The target is a GRAM domain-containing protein from Tumebacillus.

Target sequence: MEDVLTSAGEQTLWSGLANRTQNAFRAVSGTLYLTNRKLSFVVHPFDSNVWGQNWSAELHEIKAVDLHPIDLKDLFGGGLRKRLRVEMVDGSVELFVVNHLERVIALLRQQIC

Starting nanobody, numbered sequentially along the chain: QVQLQESGGGLVQAGGSLRLSCAASGTTFSINDTGWYRQAPGKEREFVATILRSGTTLYADSVKGRFTISRDNAKNTVYLQMNSLKPEDTAVYYCAVRRFYGGNPLLYTYYWGQGTQVTVSS

Folding the sequences together gives this model.
Amino acid sequence: MEDVLTSAGEQTLWSGLANRTQNAFRAVSGTLYLTNRKLSFVVHPFDSNVWGQNWSAELHEIKAVDLHPIDLKDLFGGGLRKRLRVEMVDGSVELFVVNHLERVIALLRQQIC
Amino acid sequence: QVQLQESGGGLVQAGGSLRLSCAASGTTFSINDTGWYRQAPGKEREFVATILRSGTTLYADSVKGRFTISRDNAKNTVYLQMNSLKPEDTAVYYCAVRRFYGGNPLLYTYYWGQGTQVTVSS
Repeated sequence: MEDVLTSAGEQTLWSGLANRTQNAFRAVSGTLYLTNRKLSFVVHPFDSNVWGQNWSAELHEIKAVDLHPIDLKDLFGGGLRKRLRVEMVDGSVELFVVNHLERVIALLRQQIC
Repeated sequence: QVQLQESGGGLVQAGGSLRLSCAASGTTFSINDTGWYRQAPGKEREFVATILRSGTTLYADSVKGRFTISRDNAKNTVYLQMNSLKPEDTAVYYCAVRRFYGGNPLLYTYYWGQGTQVTVSS
């Protein structure tokens, strides 16, 4: 099995289905992977997801993770559910719908500095 | 394989009405979320109305009370009834479906129609 998400010495600690918010009217389904080095989102290869984009961040690039509240203005962007908010050291923000959000936040906080 | 075709656009005077239709092949509206979006020249695409698979409807503030989204499951068609049209409603209107895979609410993708022009003259 080719491990496109991990390099030598890298171990997957957790993974789960997720939707990554792209804008207020679009979120993309995929899998979120947490390793000992990075957090990565891999787009699910659905019929139309060929236009979705993978995303990743090294753990040291992540400033904080938090709960992002329900936002109905963001309806097709994932705002009908509380989301994982990943704040980057460069000030950018990523939003993901995940199951077991509180547990995922706790796990990520253990892995980031 | 999934195709959405909008129809019912055209030129109408302010205060008038139009009814847009979105017919689908390759998917079923009653088990998916469907919405209408619009894009005016030089502007970003914006939300207009949605009908969720549960039947719940939601509207942008700018269209509440004037527009009504509905779904005819037998015809696999979603409609947007647009009343009291204003020049500000001029845009290309797009139908979009959020198609779910299986029972998992995190497994979905989007399909979009090609759009239909609505022009409201003063």

The structures and outcomes that follow are computed predictions, and none has been measured.

The first round evaluates L106->F + Y110->R, and the resulting nanobody is predicted to bind more loosely than the starting design, which remains the reference. Both positions lie in CDR3. L106 rests against the target's L17, V97 and V98, while Y110 lies against its R26, A27 and F76. The variant cannot be placed reliably. A rigid ring may fit the leucine's site poorly, or arginine may be repelled by R26, but the two effects cannot be separated.

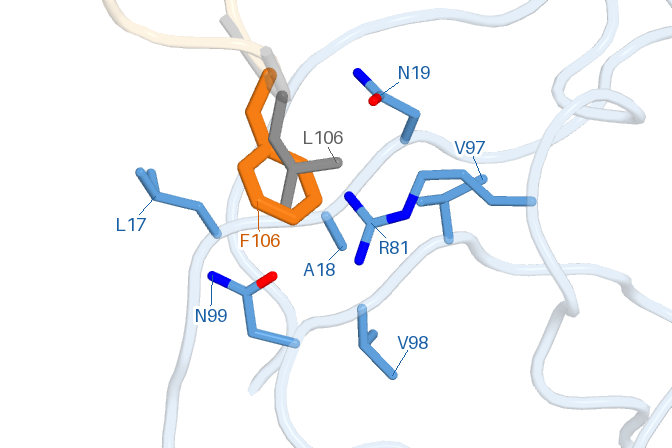
L106->F near target L17, V97 and V98, with the old side chain gray, the new one orange and target residues blue. Each close-up shows one of several predicted models, with close polar atoms joined by dashes; a bond that most other predictions lack is treated as absent in the text.

It would seem that P105->D + Y108->M raises predicted affinity, and both mutations enter the reference. Y108 touches and hydrogen-bonds to the target's N19. Methionine gives up that bond but extends across N19, A27 and V28, keeping the backbone hydrogen bond to S29. D105 brings a negative charge near the target's R81, though with little contact here. Either mutation could be responsible.

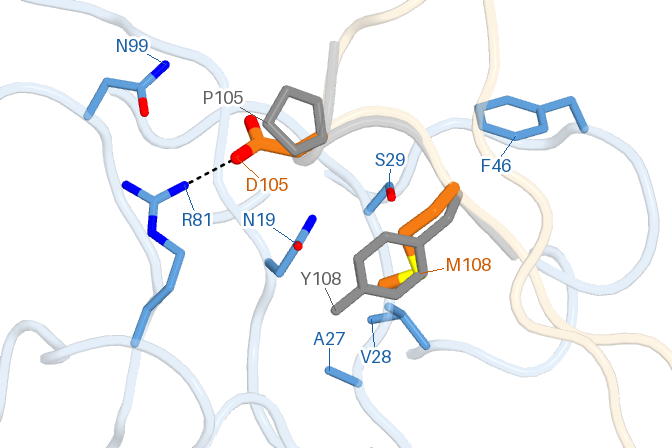
P105->D + Y108->M with target N19, A27, V28, S29 and R81.

The model suggests that M108->V leaves affinity about where it was, so methionine stays. The shorter valine loses the side-chain contacts with the target's N19, A27 and V28 but retains the backbone bond to S29, and the binder's L107 gains contact with target H44. Methionine's reach therefore appears dispensable.

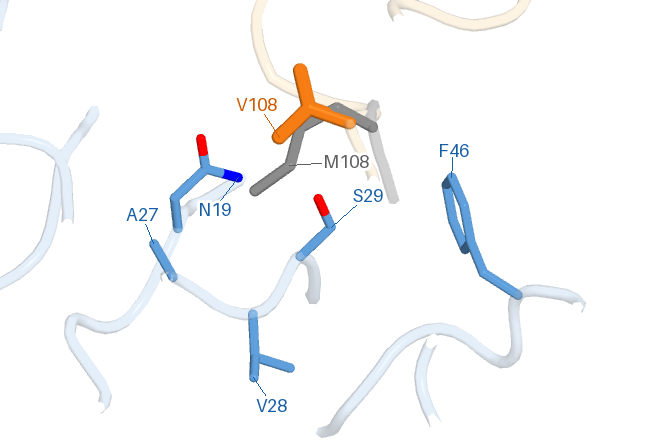
M108->V with target N19, A27, V28 and S29.

With T34->V + G35->P + L52->I + Y111->N, the nanobody is predicted to be a far looser binder than the reference. The CDR1 residues T34 and G35 only graze the target's F76, L52 in CDR2 meets its L80, and Y111 in CDR3 touches and hydrogen-bonds to its D47. No dependable binding arrangement emerges. Proline could distort the nanobody's strand at 35, although any of these mutations might contribute.

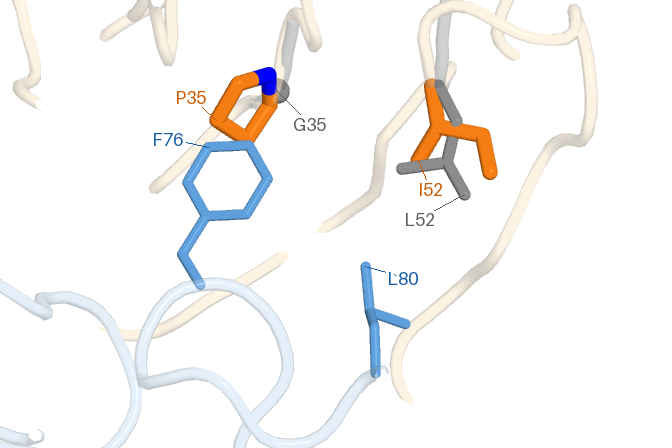
L52->I and G35->P with target F76 and L80, the variant overlaid on the earlier design's pose.

Y110->Q appears to increase predicted affinity and is carried forward. Tyrosine lies against the target's R26, A27 and F76 and hydrogen-bonds to the F76 backbone. Glutamine keeps that bond, the R26 contact and the main-chain link to S48, and adds a hydrogen bond to the A27 backbone. Since the gain comes despite reduced packing, this site probably favors a slim amide able to pair with exposed backbone groups.

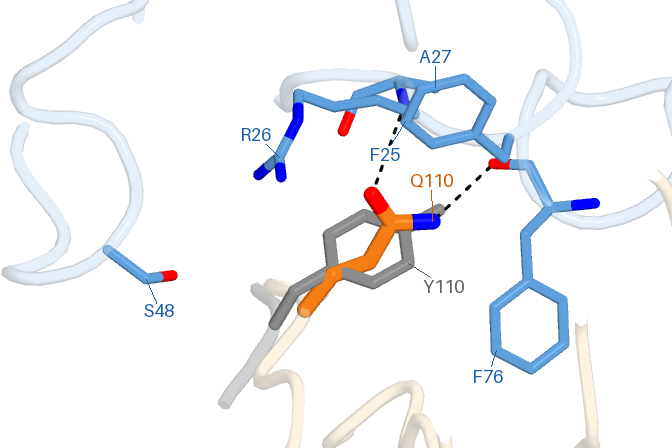
Y110->Q with target R26, A27, S48 and F76.

According to the model, D33->P + V97->M lowers affinity, and the reference stands. These binder positions, in CDR1 and CDR3, merely brush the target's F76 both before and after mutation. Elsewhere the binder's M108 and Q110 actually gain contacts, so the interface does not explain the decline.

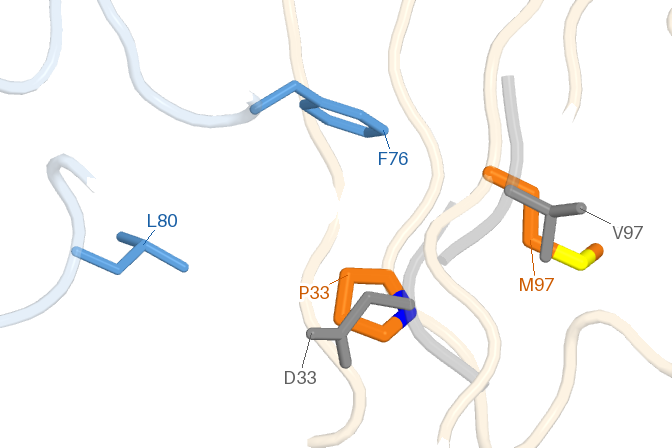
D33->P + V97->M with target F76 and L80.

The combination D33->I + A96->I + V97->M + Q110->I yields a much looser predicted binder than the reference. I33 now presses against the target's F76, I96 does so as alanine did, and M97 remains marginal. Isoleucine at 110, however, cannot form glutamine's side-chain hydrogen bonds to the A27 and F76 backbone, and it also loses R26. That is a plausible cause, though not an isolated one.

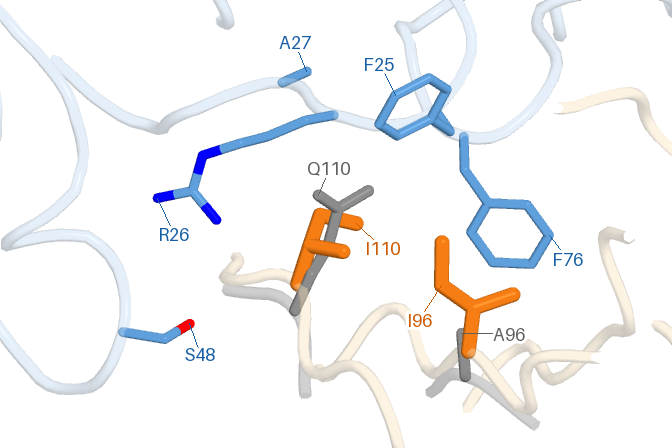
Q110->I and A96->I with target R26, A27, S48 and F76.

L58->I seems to leave predicted affinity unchanged and is not retained. In CDR2, leucine skims the target's L72, L75 and L80, whereas isoleucine settles against L75. Firmer contact at this edge of the hydrophobic patch brings no evident benefit.

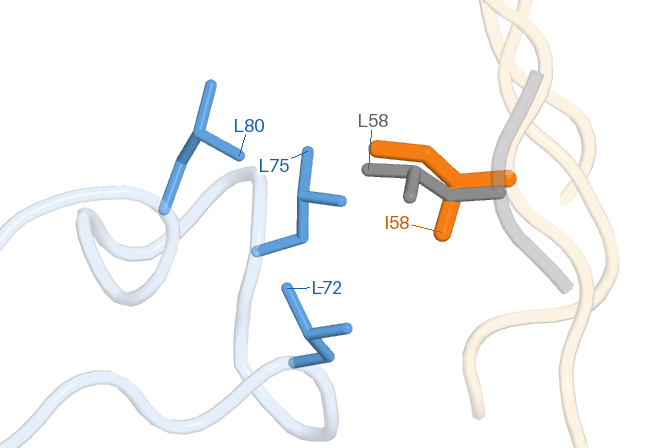
L58->I with target L72, L75 and L80.

The model puts affinity lower after M108->F, so methionine is kept. Phenylalanine makes the same contacts with the target's N19 and A27 and the same backbone bond to S29, and the binder's R98 and Q110 even gain hydrogen bonds. The contacts offer no explanation. Given that valine is tolerated and tyrosine was replaced in an improved design, a bulky aromatic ring may simply sit poorly here.

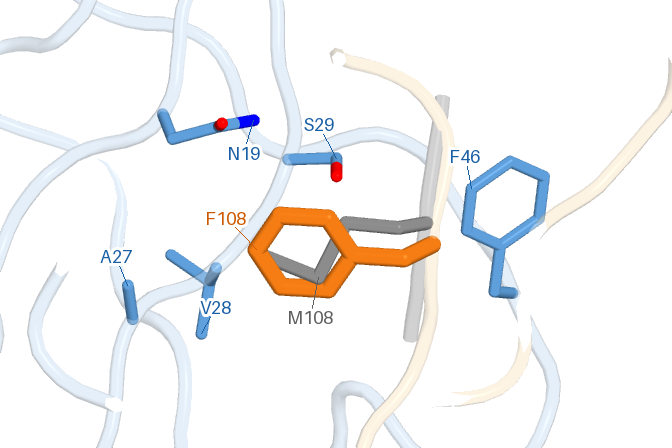
M108->F with target N19, A27, V28 and S29.

When L106->I + T109->G is evaluated, predicted binding is far looser than that of the reference. Isoleucine still covers the target's L17, V97, V98 and N99, but the backbone hydrogen bonds to N19 and S29 disappear. Glycine forfeits threonine's contact with target F46 and its hydrogen bond to S48, and the intervening M108 loses its packing against N19 and A27. Branching at 106, flexibility at 109, or both may unsettle this stretch of CDR3.

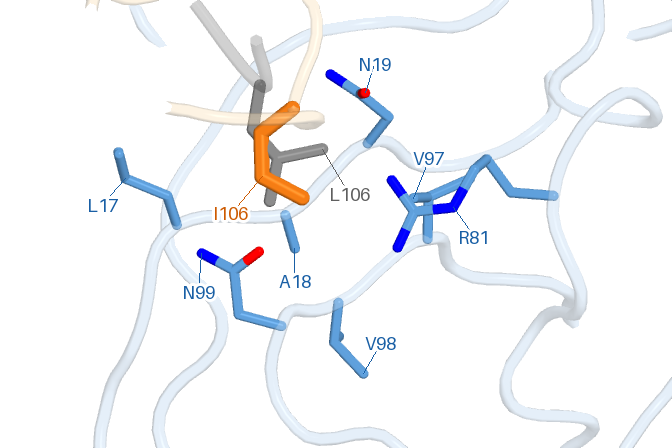
L106->I with target L17, A18, N19, V97, V98 and N99.

It would seem that M108->F + T109->Q reduces predicted affinity, and neither mutation is adopted. F108 matches methionine's contacts, while Q109 preserves threonine's contact with the target's F46 and hydrogen bond to S48. The binder's Q110 trades its bond to the F76 backbone for one to F25. Because M108->F is unfavorable alone, the decline need not involve glutamine.

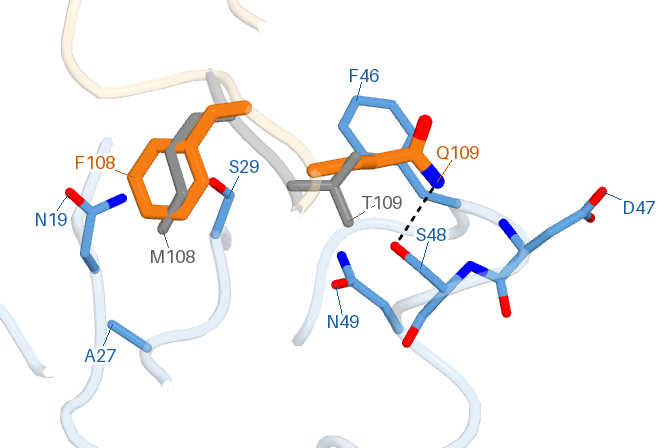
M108->F + T109->Q with target N19, A27, F46 and S48.

The model suggests that T28->I makes no clear difference to affinity, and the reference is unchanged. Neither threonine nor isoleucine at this CDR1 position maintains contact with the target, so the added hydrophobic surface has no partner.

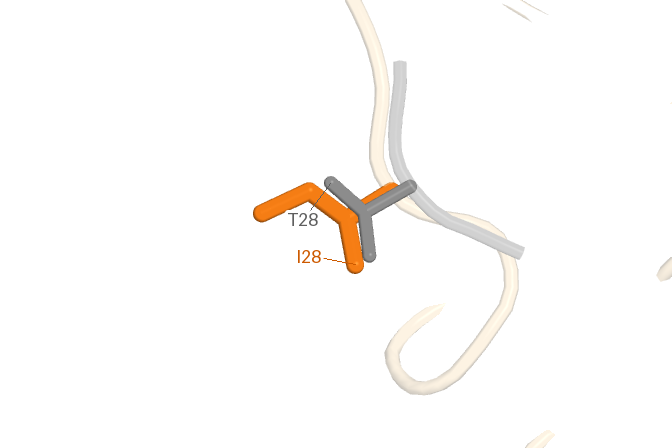
T28->I, with no target residue near enough to be drawn.

The variant M108->F + T109->I is predicted to bind less tightly than the reference. F108 again reproduces methionine's contacts. Isoleucine resembles threonine in branching but lacks its hydroxyl, so it loses the hydrogen bond to the target's S48 and only grazes F46 and D47. With phenylalanine also present, the cost of that loss is uncertain.

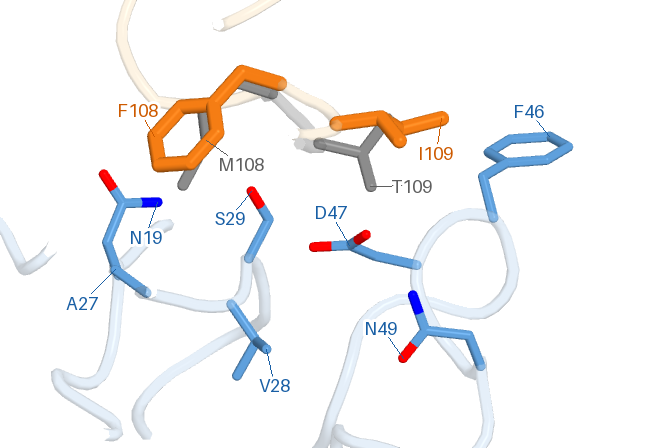
M108->F + T109->I with target N19, A27, F46 and D47.

L106->D + M108->H appears to lower predicted affinity sharply. The reference uses these residues to cover the target's L17, V97, V98, N99, N19 and A27, and the variant has no reliable placement. Burying a charged aspartate against leucine and valines should be costly, and histidine returns a ring to 108. Either could disrupt the interface.

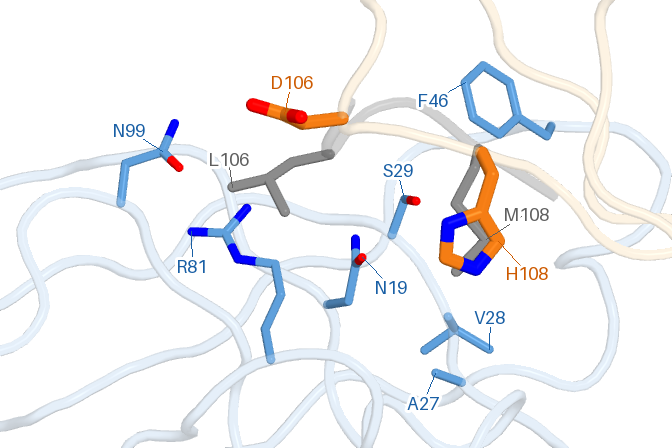
L106->D + M108->H with target N19, A27, S29 and N99, the variant overlaid on the earlier design's pose.

In the model, L58->P leaves affinity roughly where it was, and leucine stays. Like isoleucine, proline exchanges light contact with the target's L72, L75 and L80 for closer contact with L75. Tolerance of such different shapes suggests that little depends on this side chain.

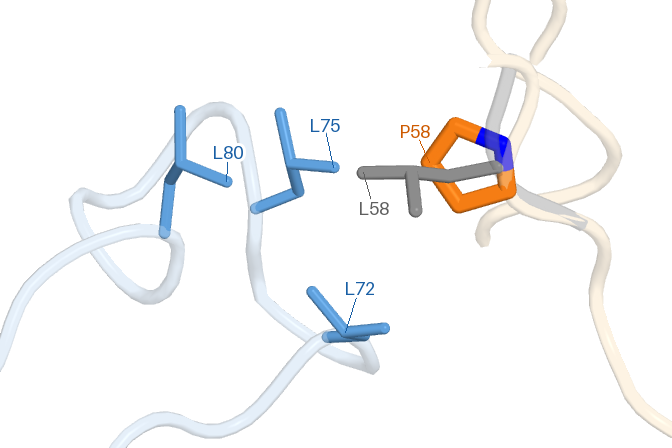
L58->P with target L72, L75 and L80.

With G35->M + T109->I, the predicted result is a looser binder than the reference. Methionine reaches the target's F76, which glycine hardly meets, but the framework residue Y37 loses its hydrogen bond to the F76 backbone. I109 loses threonine's hold on F46 and S48, and the binder's Y101 also leaves F46. Crowding near F76 and the missing polar group at 109 are both possible causes.

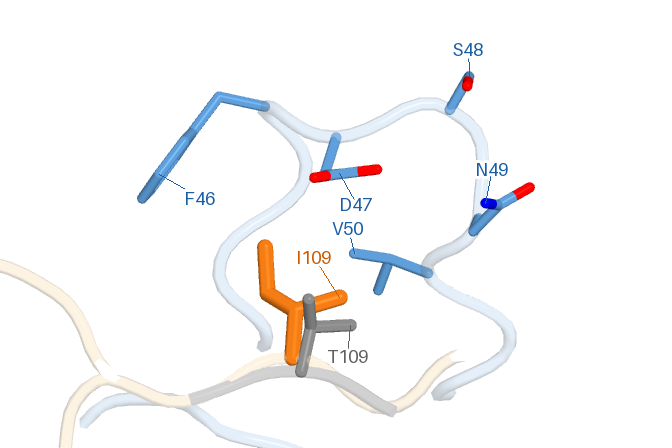
T109->I with target F46, D47, S48 and N49.

It would seem that T34->S + L58->V + Y101->R + M108->P greatly reduces predicted affinity. R101 abandons the target's F46, and P108 keeps N19 but loses A27 and the backbone bond to S29. S34 brushes L75 instead of F76, while V58 moves against L72 and K73. Even a new salt bridge from binder D61 to target K73 does not compensate. Proline, lacking a backbone amide hydrogen, is a reasonable suspect, but its effect is not isolated.

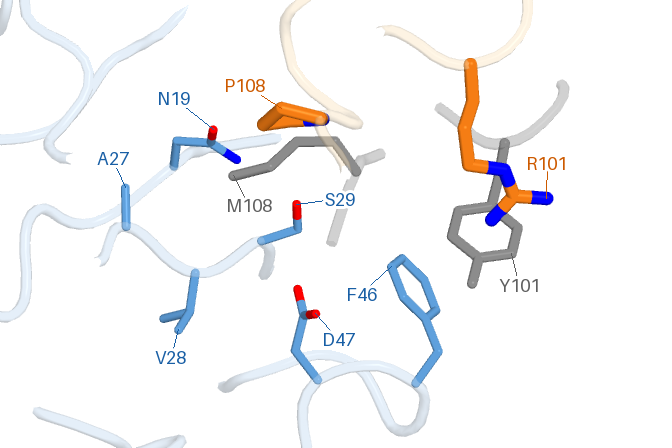
M108->P and Y101->R with target N19, A27, S29 and F46.

The model finds affinity essentially unchanged by Y101->S, which is not carried forward. Serine gives up tyrosine's contact with the target's F46. The salt bridge between binder D105 and target R81 also disappears, as does M108's contact with N19. None of these interactions appears essential.

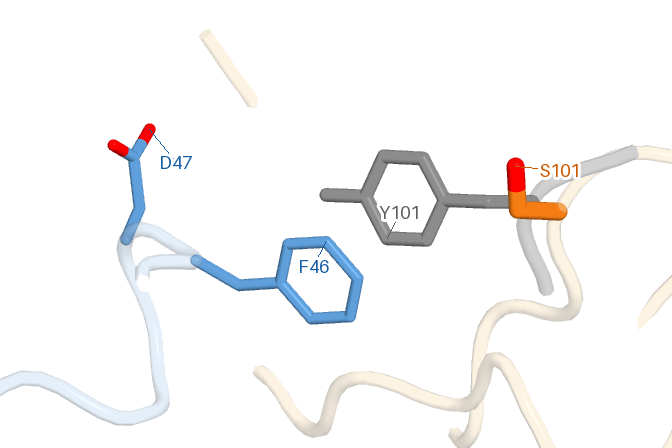
Y101->S with target F46 and D47.

Evaluating T28->I + V97->G + R99->Y + T109->Q gives a tighter predicted binder than the reference, and all four mutations are kept. Binder positions 28 and 99 make no lasting target contact before or after, and 97 still only skirts F76. Q109 keeps F46 but loses threonine's interactions with S48, while L106 loses its backbone bond to S29. The contacts do not account for the gain. T28->I is neutral alone, and the others may act through the shape of CDR3.

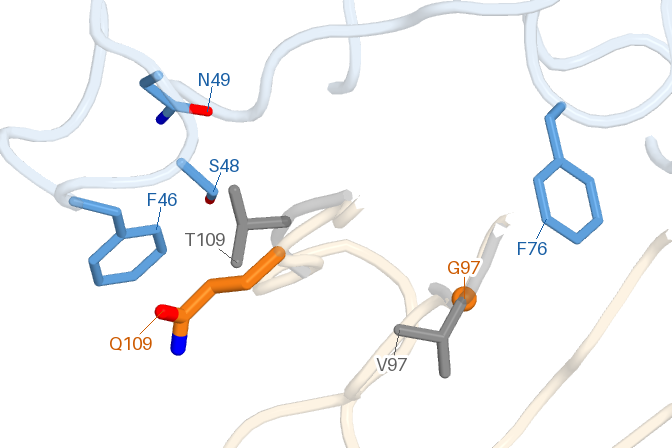
T109->Q and V97->G with target F46, S48, N49 and F76.

This design is the best overall and is predicted to bind far better than the starting nanobody, with a confidently modelled interface. It carries T28->I + V97->G + R99->Y + P105->D + Y108->M + T109->Q + Y110->Q.

Final sequence: QVQLQESGGGLVQAGGSLRLSCAASGTIFSINDTGWYRQAPGKEREFVATILRSGTTLYADSVKGRFTISRDNAKNTVYLQMNSLKPEDTAVYYCAGRYFYGGNDLLMQQYWGQGTQVTVSS

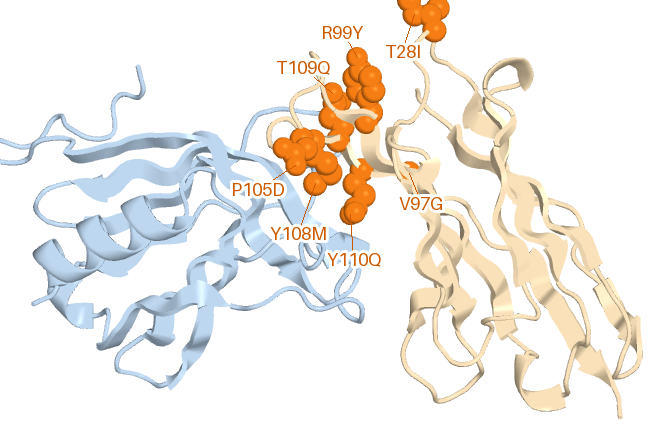
The whole final complex, with the target pale blue, the binder pale orange and side chains that differ from the start as orange spheres.

For this target, the predictions favor an interface carried by binder positions 106 to 110 and supported by the framework. They favor leucine at 106, against the target's L17, V97 and V98, since every variant replacing it fares worse, though always alongside another mutation. Position 108 suits a nonaromatic hydrophobic residue, methionine or valine, with its backbone bonded to target S29. Position 109 accommodates polar threonine or glutamine beside target F46. The clearest single gain is glutamine at 110, which hydrogen-bonds to the backbone of target A27 and F76.

Around this core, the favored design covers target F25 with Y37, R45 and W112, and target F76 with D33, Y37, A96 and R98. Its F47, L52 and L58 meet target L75 and L80, and its D105 pairs with target R81, although that salt bridge seems optional. Binder positions 28, 58 and 101 tolerate the single mutations tried.

The predictions disfavor phenylalanine at 108. Less certainly, because these occur only in combinations, they disfavor charge or a ring at 106, glycine or isoleucine at 109, arginine or isoleucine at 110, and proline at 33, 35 or 108. Extra hydrophobic contact with the target's L75 or F76 shows no predicted benefit in the variants that add it.